The starting design is a 120-residue nanobody that sits with all three CDR loops against a largely helical surface of its target, a WYL domain-containing protein from Pseudomonas.

Target sequence: MELIADVHPQIATLLRETPLSHQQDLSDLPSEDWKRLHAKVPLDRETLWWIFGLNDNIRVHAPQVWVDEIRQRLRSMQAFYLEACPA

Starting design: QVQLQESGGGLVQPGGSLRLSCTASESSAIIFAMGWYRQISGKERELVARIRFPGSPTDYSDSVKGRFTITRDNTKNTVYLQMNSLKRGDTAVYYCNAALYYNNEALNIWGQGTQVTVSS

A model of the two together, with the target as the first chain:
């Protein structure tokens, strides 16, 4: 499964030294210092939980099943925290 | 602040075995790699063994392949280096190293080092 994501520059630094797989590529994005990550990774819970740990330092574009799960979790978290904010 | 707790090491005869362990102090750190480098007297620090995350692929130097095994315990942020068939040339200070992301910062941290001496 191919992971396509944008990563914070500090994450990109770690990935250059310790690639996710032999088929990893990091490339520049126009107009920002984040990097585009392409890597073949297993489609499993350990990898997804590892991605969740990077929180807002990664923007996942593919696979769509992970994008959908991230969105679902964010909606649940938003309901917990932002709706409790005093207006 | 993340710290590495190292243990193991010591004096052993050729052909003997030792086990090193290393634990990262913060359970909330996202680990990219953990492992050991060693510094043989008079030489540059060199990779011995490394385990990468996610998926736990391993990297070994050619000089230790088949003799050393790195493993992990995810419940404790701990890695172990089993060193078998030790040779006099394995005598070195062994440093745990971790590449990790913690508190919005990429960190590369080192342990204090553990002496391993292989001598008859």
């Amino acid at each position: 499964m191919e992971l396509i994501a944008d990563v914070h520059p500090q994450i990109a630094t770690l990935l250059r030294e310790t690639p996710l797989s032999h088929q990893q590529d990091l490339s520049d994005l126009p107009s920002e210092d984040w990097k585009r990550l392409h890597a073949k990774v297993p489609l499993d819970r350990e990898t997804l939980w590892w991605i969740f740990g990077l929180n807002d330092n990664i923007r996942v574009h593919a696979p769509q099943v992970w994008v959908d799960e991230i969105r679902q979790r964010l909606r649940s978290m938003q309901a917990f925290y932002l709706e409790a904010c005093p207006a | 602040q993340v710290q590495l707790q190292e243990s193991g090491g010591g004096l052993v005869q050729p052909g003997g075995s030792l086990r090193l362990s290393c634990t990262a102090s913060e359970s909330s750190a996202i680990i990219f790699a953990m492992g050991w480098y060693r510094q043989i007297s008079g030489k540059e620090r060199e990779l011995v063994a490394r385990i990468r995350f996610p998926g736990s692929p391993t990297d070994y130097s050619d000089s230790v392949k088949g003799r050393f095994t790195i493993t992990r315990d995810n419940t404790k942020n701990t890695v172990y280096l089993q060193m078998n068939s030790l040779k006099r040339g394995d005598t070195a200070v062994y440093y745990c190293n971790a590449a990790l992301y913690y508190n919005n910062e990429a960190l590369n941290i080192w342990g204090q080092g553990t002496q391993v001496t292989v001598s008859s």

All structures and binding outcomes described here are computed predictions, not measurements. Residues are numbered sequentially along each chain, not by an antibody scheme, and belong to the binder unless marked as the target's.

In CDR1, F32 lies among target I11, L14, L15, W50 and L54, with I30 alongside. I31 makes a backbone hydrogen bond to target W50, and A33 rests on target T18. CDR2 meets the target through R52 and P54, CDR3 through Y101 and A106, and framework R72 forms a salt bridge with target E46. This design is the first incumbent, the best so far, from which a candidate is made and against which it is judged.

The first candidate, I30R, replaces an isoleucine lying against target W50, G53 and L54. Its predicted affinity falls sharply, and the model cannot place the binder reliably. A long, charged side chain probably suits this nonpolar patch poorly.

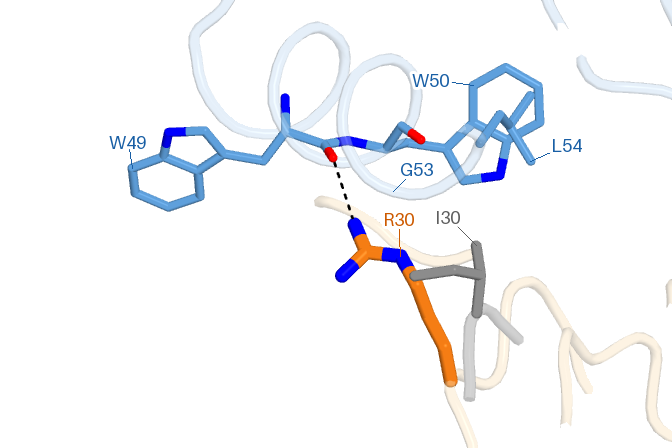
I30R beside target W49, W50, G53 and L54, with the old side chain in gray, the new one in orange and target residues in blue. The close-ups each come from a single predicted structure, whose polar contacts are dashed; only those that persist from model to model count as bonds in the text.

R52Y replaces the CDR2 arginine that hydrogen-bonds to the backbone of target P19. Swapping it in is expected to leave the nanobody a weaker binder. No dependable pose emerges, but a rigid aromatic ring may be hard to accommodate beside this target loop.

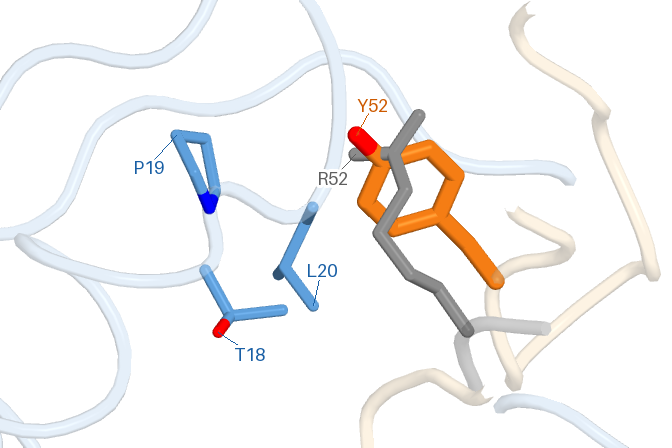
R52Y near target T18, P19 and L20.

Y101V/A106N alters CDR3, where Y101 lies against target I11, L14 and N57, hydrogen-bonding to the last, and A106 touches target Q10 and L14. Per the model, the pair probably lowers affinity a great deal, and the pose is uncertain. Losing the ring or putting a polar amide beside target L14 could each be responsible.

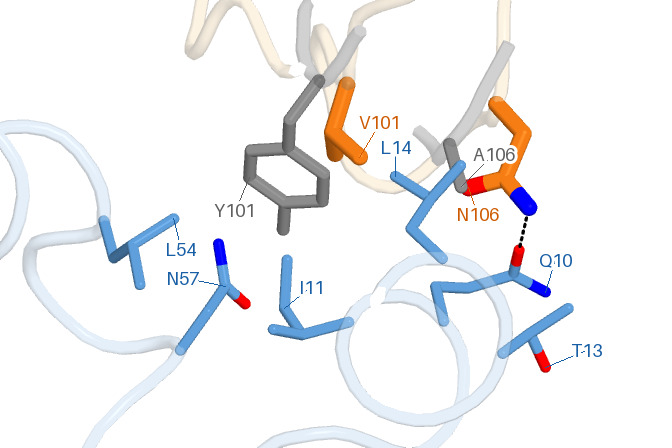
Y101V/A106N with target Q10, I11, L14 and N57.

In F53L/E105T/A106Y, the same alanine changes along with two peripheral residues: F53 grazes target L20 and W50, and E105 grazes target Q10. Modelled binding falls far short of the incumbent's, with no settled placement. Tyrosine may be too large for the space at 106, although its effect is not isolated.

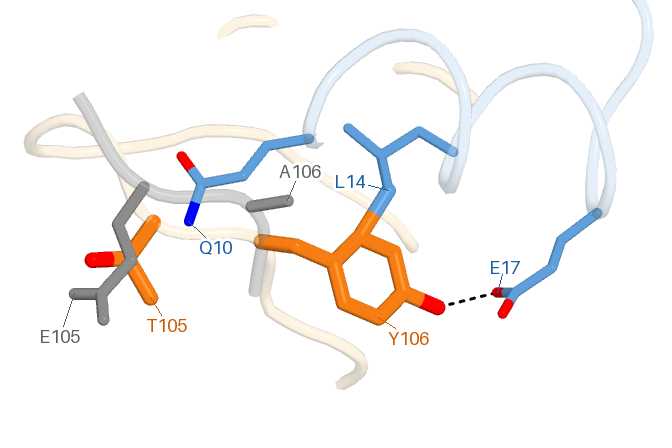
A106Y and E105T with target Q10, L14 and E17.

R52K/P54H/N104S replaces the arginine bonded to target P19, a proline resting on target T47 and W50, and an asparagine just within reach of target Q10 and N57. With these changes, the nanobody is predicted to bind about as before, so the incumbent stays. H54 hydrogen-bonds to the backbone of target T18 and meets target L20 and W50, while K52 only brushes target T18 and S104 skims target H8 and Q10. Elsewhere, Y101 gains contact with target Q10, but I30 loses target W50 and G53. The gains and losses plausibly cancel.

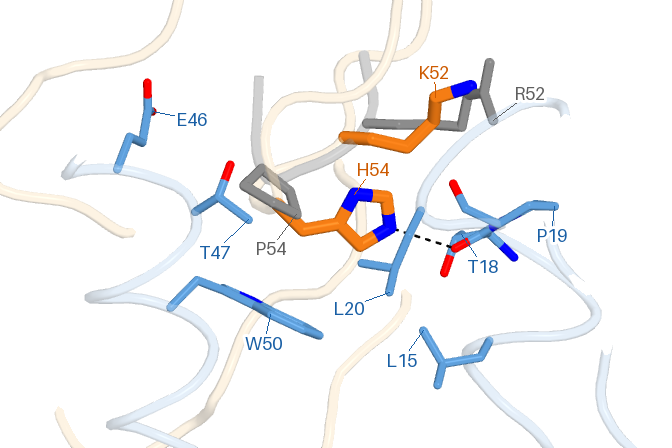
P54H and R52K with target T18, P19, L20, T47 and W50.

F32D/L100F/E105D changes the phenylalanine in the target's hydrophobic cluster, together with residues lightly touching target L14 and Q10, respectively. The predicted grip loosens greatly, and no reliable pose is found. The cost of burying a carboxylate among leucines is the likeliest cause, though the other changes may contribute.

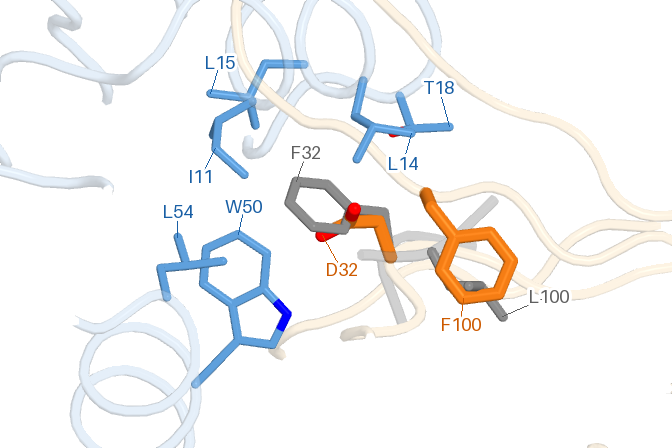
F32D and L100F laid onto the incumbent's pose, with target I11, L14, L15, W50 and L54.

R52W/G55K replaces the arginine bonded to target P19 and a glycine that grazes target E46. Computed affinity drops steeply, leaving the new contacts uncertain. A ring at 52 may again crowd the target loop, and replacing glycine could also strain the CDR2 backbone.

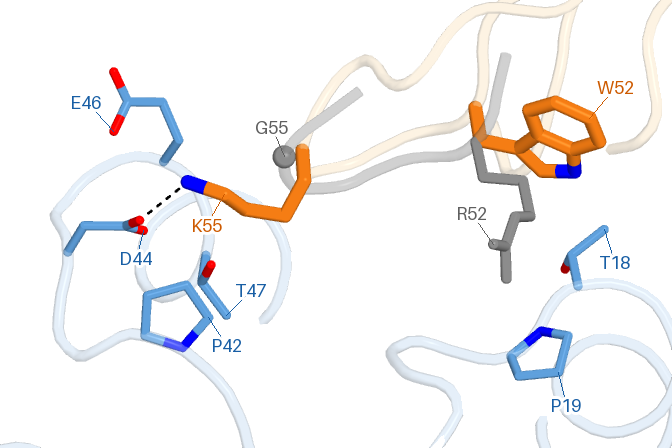
R52W/G55K with target T18, P19, D44, E46 and T47.

F32M/F53W/Y101K replaces three aromatic residues: F32 in the hydrophobic cluster, F53 at the fringe of target L20 and W50, and Y101 against target I11, L14 and N57. The swap is expected to leave a much weaker binder, whose placement is unresolved. Flexible chains at 32 and 101 may cover the nonpolar surface less well than rings, but no single change can be blamed.

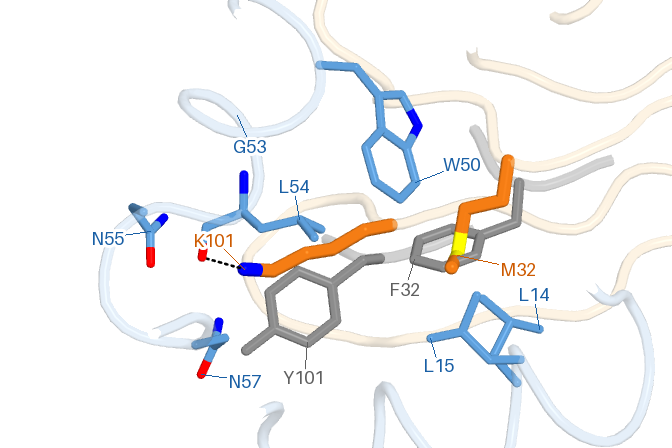
F32M and Y101K with target L14, L15, W50, L54 and N57.

F32Y adds one hydroxyl to the ring surrounded by target I11, L14, L15, W50 and L54. According to the model, this probably lowers affinity severely, and no trustworthy pose results. The pocket seems to lack either the room or a hydrogen-bonding partner for the added group.

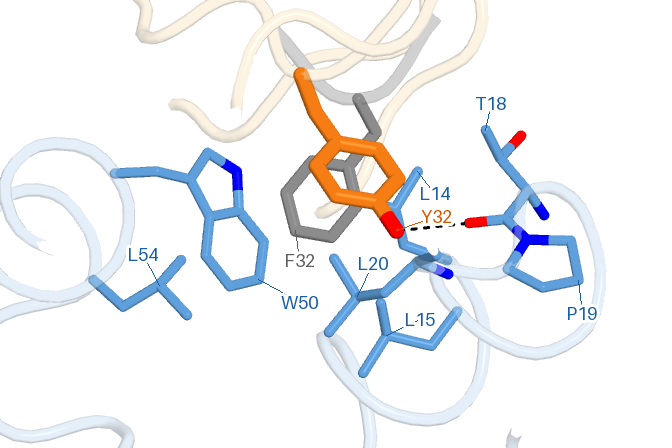
F32Y with target L14, L15, T18, W50 and L54.

I30V removes one carbon from the side chain resting on target W50, G53 and L54. Its predicted binding outperforms that of the starting design, and it becomes the incumbent. V30 touches the same three residues, so the contacts do not explain the gain; the shorter branch may simply fit more comfortably.

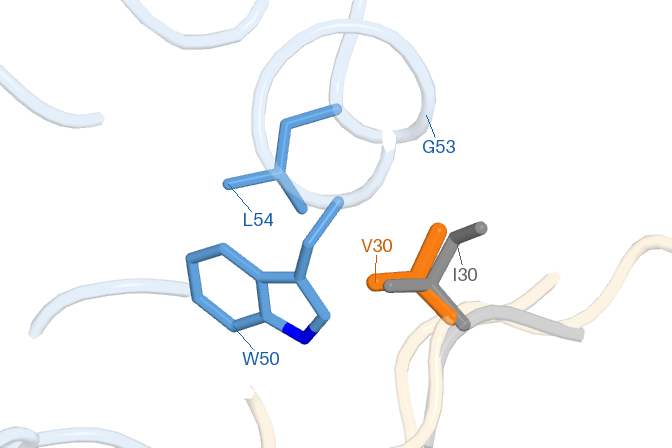
I30V against target W50, G53 and L54.

A99R/Y101F, made with V30 in place, changes an alanine that skims target L14 and the tyrosine that lies on target I11 and L14 and hydrogen-bonds to target N57. Once both are adopted, the nanobody is predicted to bind more tightly, and both are carried forward. R99 forms a salt bridge with target E17. F101 keeps the tyrosine's packing and adds target Q10, while N104 now supplies a hydrogen bond to target N57. The new charge pair is a plausible source of the gain, but the two changes are not tested separately.

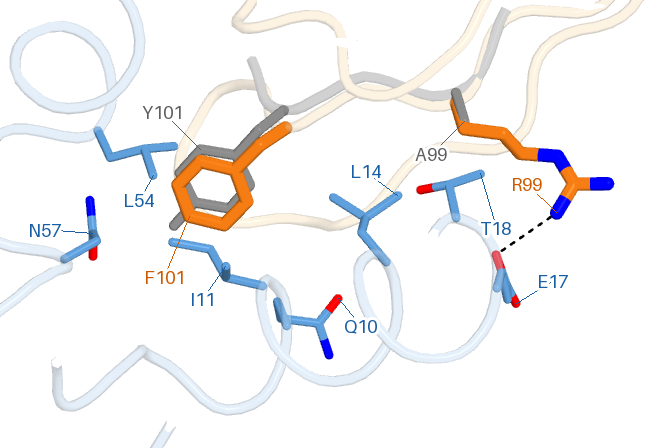
Y101F and A99R with target Q10, I11, L14, E17 and N57.

F32L puts a smaller, aliphatic side chain in place of the ring among target I11, L14, L15, W50 and L54. The modelled grip slackens greatly. L32 still touches target L14, L15 and W50 but no longer I11 or L54, which suggests that the side chain must span the pocket as well as be hydrophobic.

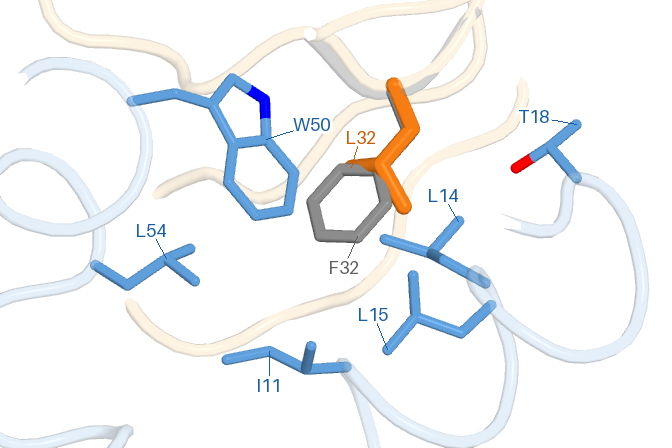
F32L among target I11, L14, L15, W50 and L54.

V30A/F53I/L100F changes the valine on target W50, G53 and L54, the phenylalanine near target L20 and W50, and the leucine grazing target L14. Predicted affinity decreases by a wide margin. A30 retains only target L54, and I53 and F100 remain peripheral. R50 gains contact with target T18 and F101 with target H8, but G55 loses the backbone hydrogen bond to target E46 that it makes in the incumbent. Alanine may be too small for position 30, though the other changes could share the blame.

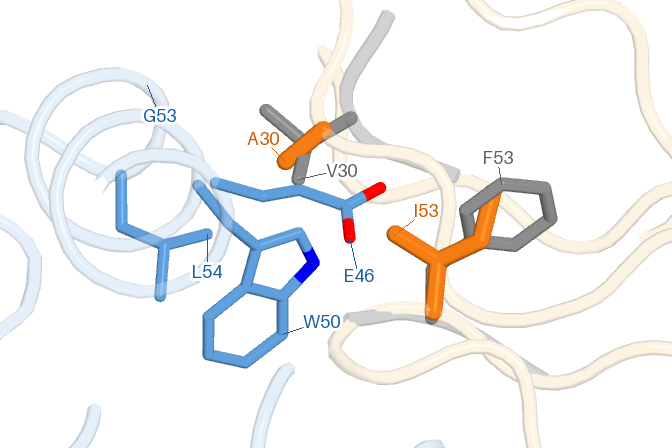
V30A and F53I with target E46, W50, G53 and L54.

I31V/L100A shortens the residue that makes a backbone hydrogen bond to target W50 and the one that brushes target L14. The exchange is expected to leave an about equally good binder, and the incumbent is retained. V31 keeps the bond and A100 the slight contact, so the trimmed atoms probably contribute little.

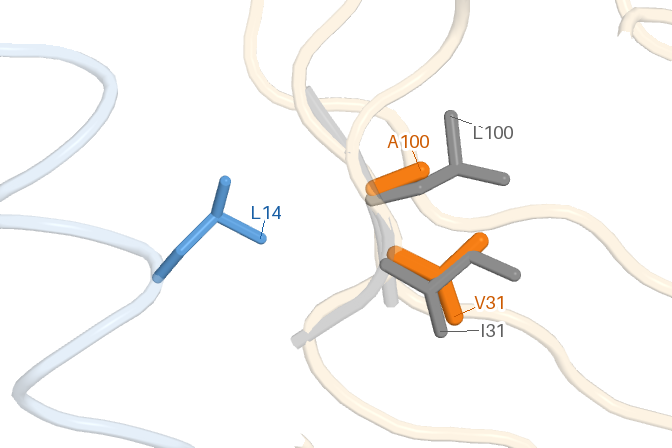
I31V/L100A with target L14.

F53W/S56G/L107H alters three residues at the rim, which lightly touch target L20 and W50 (F53), target E46 (S56) and target L14 (L107). Per the model, the combination probably boosts affinity, and it becomes the incumbent. W53 now packs against target W50, whereas G56 has no consistent contact and H107 only skims target L14. The larger ring is the most evident explanation, but it is not isolated, and it did not rescue the earlier candidate carrying F32M and Y101K.

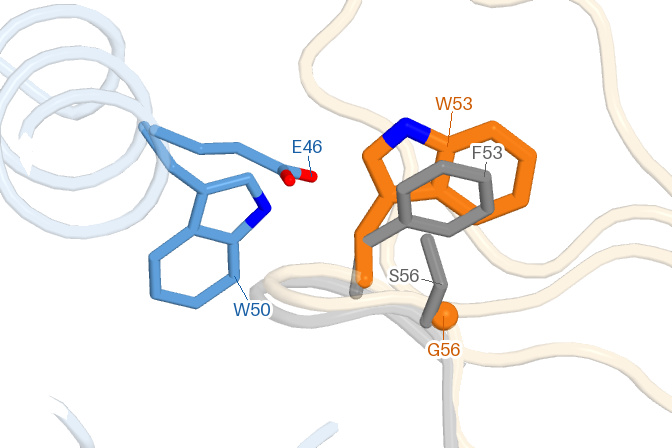
F53W and S56G with target E46 and W50.

V30L/A33M/F101W enlarges three packed side chains: V30 on target W50, G53 and L54, A33 on target T18, and F101 on target Q10, I11, L14 and N57. Computed binding greatly underperforms the incumbent's, and the pose is undetermined. One or more of these sites probably has no room to spare.

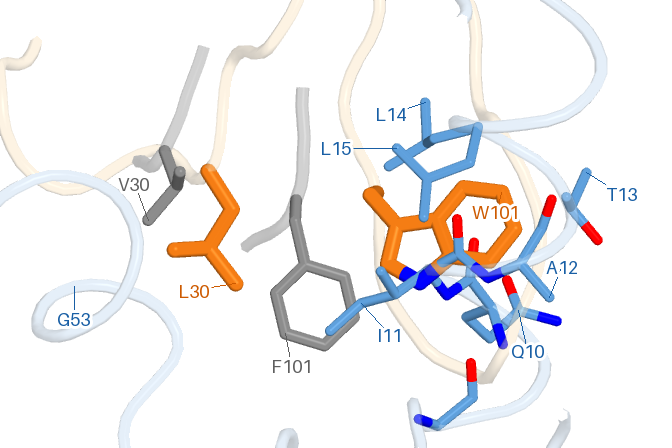
F101W and V30L laid onto the incumbent's pose, with target H8, Q10, I11, L14 and G53.

F101K alone replaces the ring lying across target Q10, I11, L14 and N57. With lysine in place, the nanobody is predicted to bind far more loosely and cannot be positioned with confidence. A flexible, charged chain is probably a poor cover for target I11 and L14, in line with the earlier candidate containing Y101K.

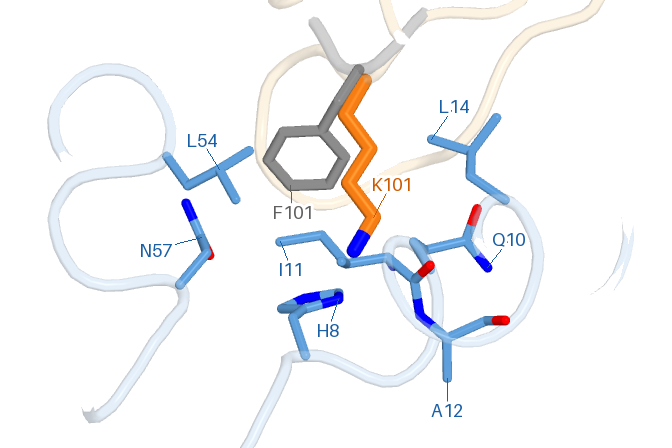
F101K laid onto the incumbent's pose, with target Q10, I11, L14 and N57.

R52G removes the side chain of the arginine bonded to the backbone of target P19. The predicted grip neither tightens nor loosens appreciably, and the incumbent stays. G52 makes no lasting contact, and N74 gains a hydrogen bond to target E46 as G55 loses its own. The arginine thus appears dispensable here, suggesting that the aromatic replacements suffered more from their bulk than from the lost bond.

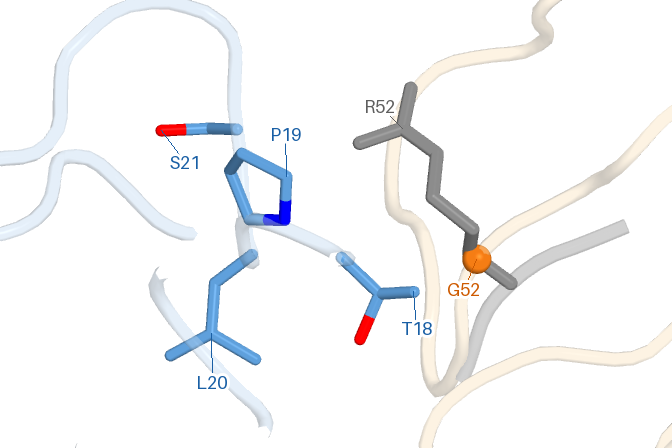
R52G near target T18, P19, L20 and S21.

The best design overall carries I30V/F53W/S56G/A99R/Y101F/L107H. It is predicted to bind far better than the starting design, and its interface is modelled with confidence.

Final design: QVQLQESGGGLVQPGGSLRLSCTASESSAVIFAMGWYRQISGKERELVARIRWPGGPTDYSDSVKGRFTITRDNTKNTVYLQMNSLKRGDTAVYYCNARLFYNNEAHNIWGQGTQVTVSS

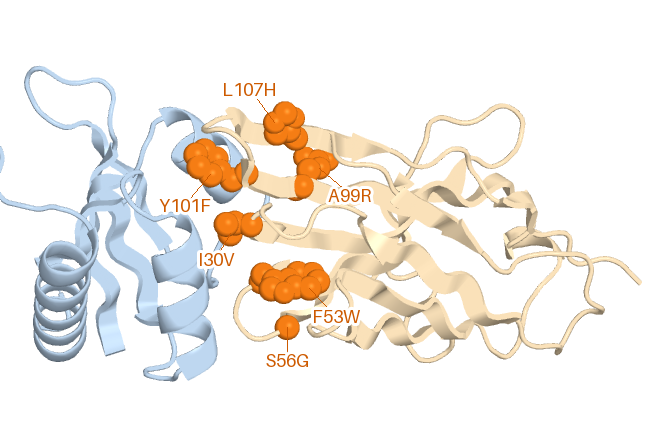
The final complex, with the target in pale blue, the binder in pale orange and the side chains that differ from the start as orange spheres.

The predictions favor a binder that covers the nonpolar surface of target I11, L14, L15, W50 and L54 with closely fitted side chains. Phenylalanine at 32 is central, and neither tyrosine nor leucine substitutes for it. Beside it, the model prefers valine at 30 and a phenylalanine-sized ring at 101. The best design keeps alanine at 33 and 106, although larger residues there were tried only alongside other changes.

Around this core, the favored arrangement has W53 and P54 against target W50, with salt bridges from R99 to target E17 and from R72 to target E46. Hydrogen bonds complete the rim, including N104 to target N57 and a backbone bond between G55 and target E46. Positions 31, 52 and 100 tolerate smaller residues. The predictions argue against charge at 30, 32 or 101, aromatic rings at 52, and extra bulk where side chains already pack closely.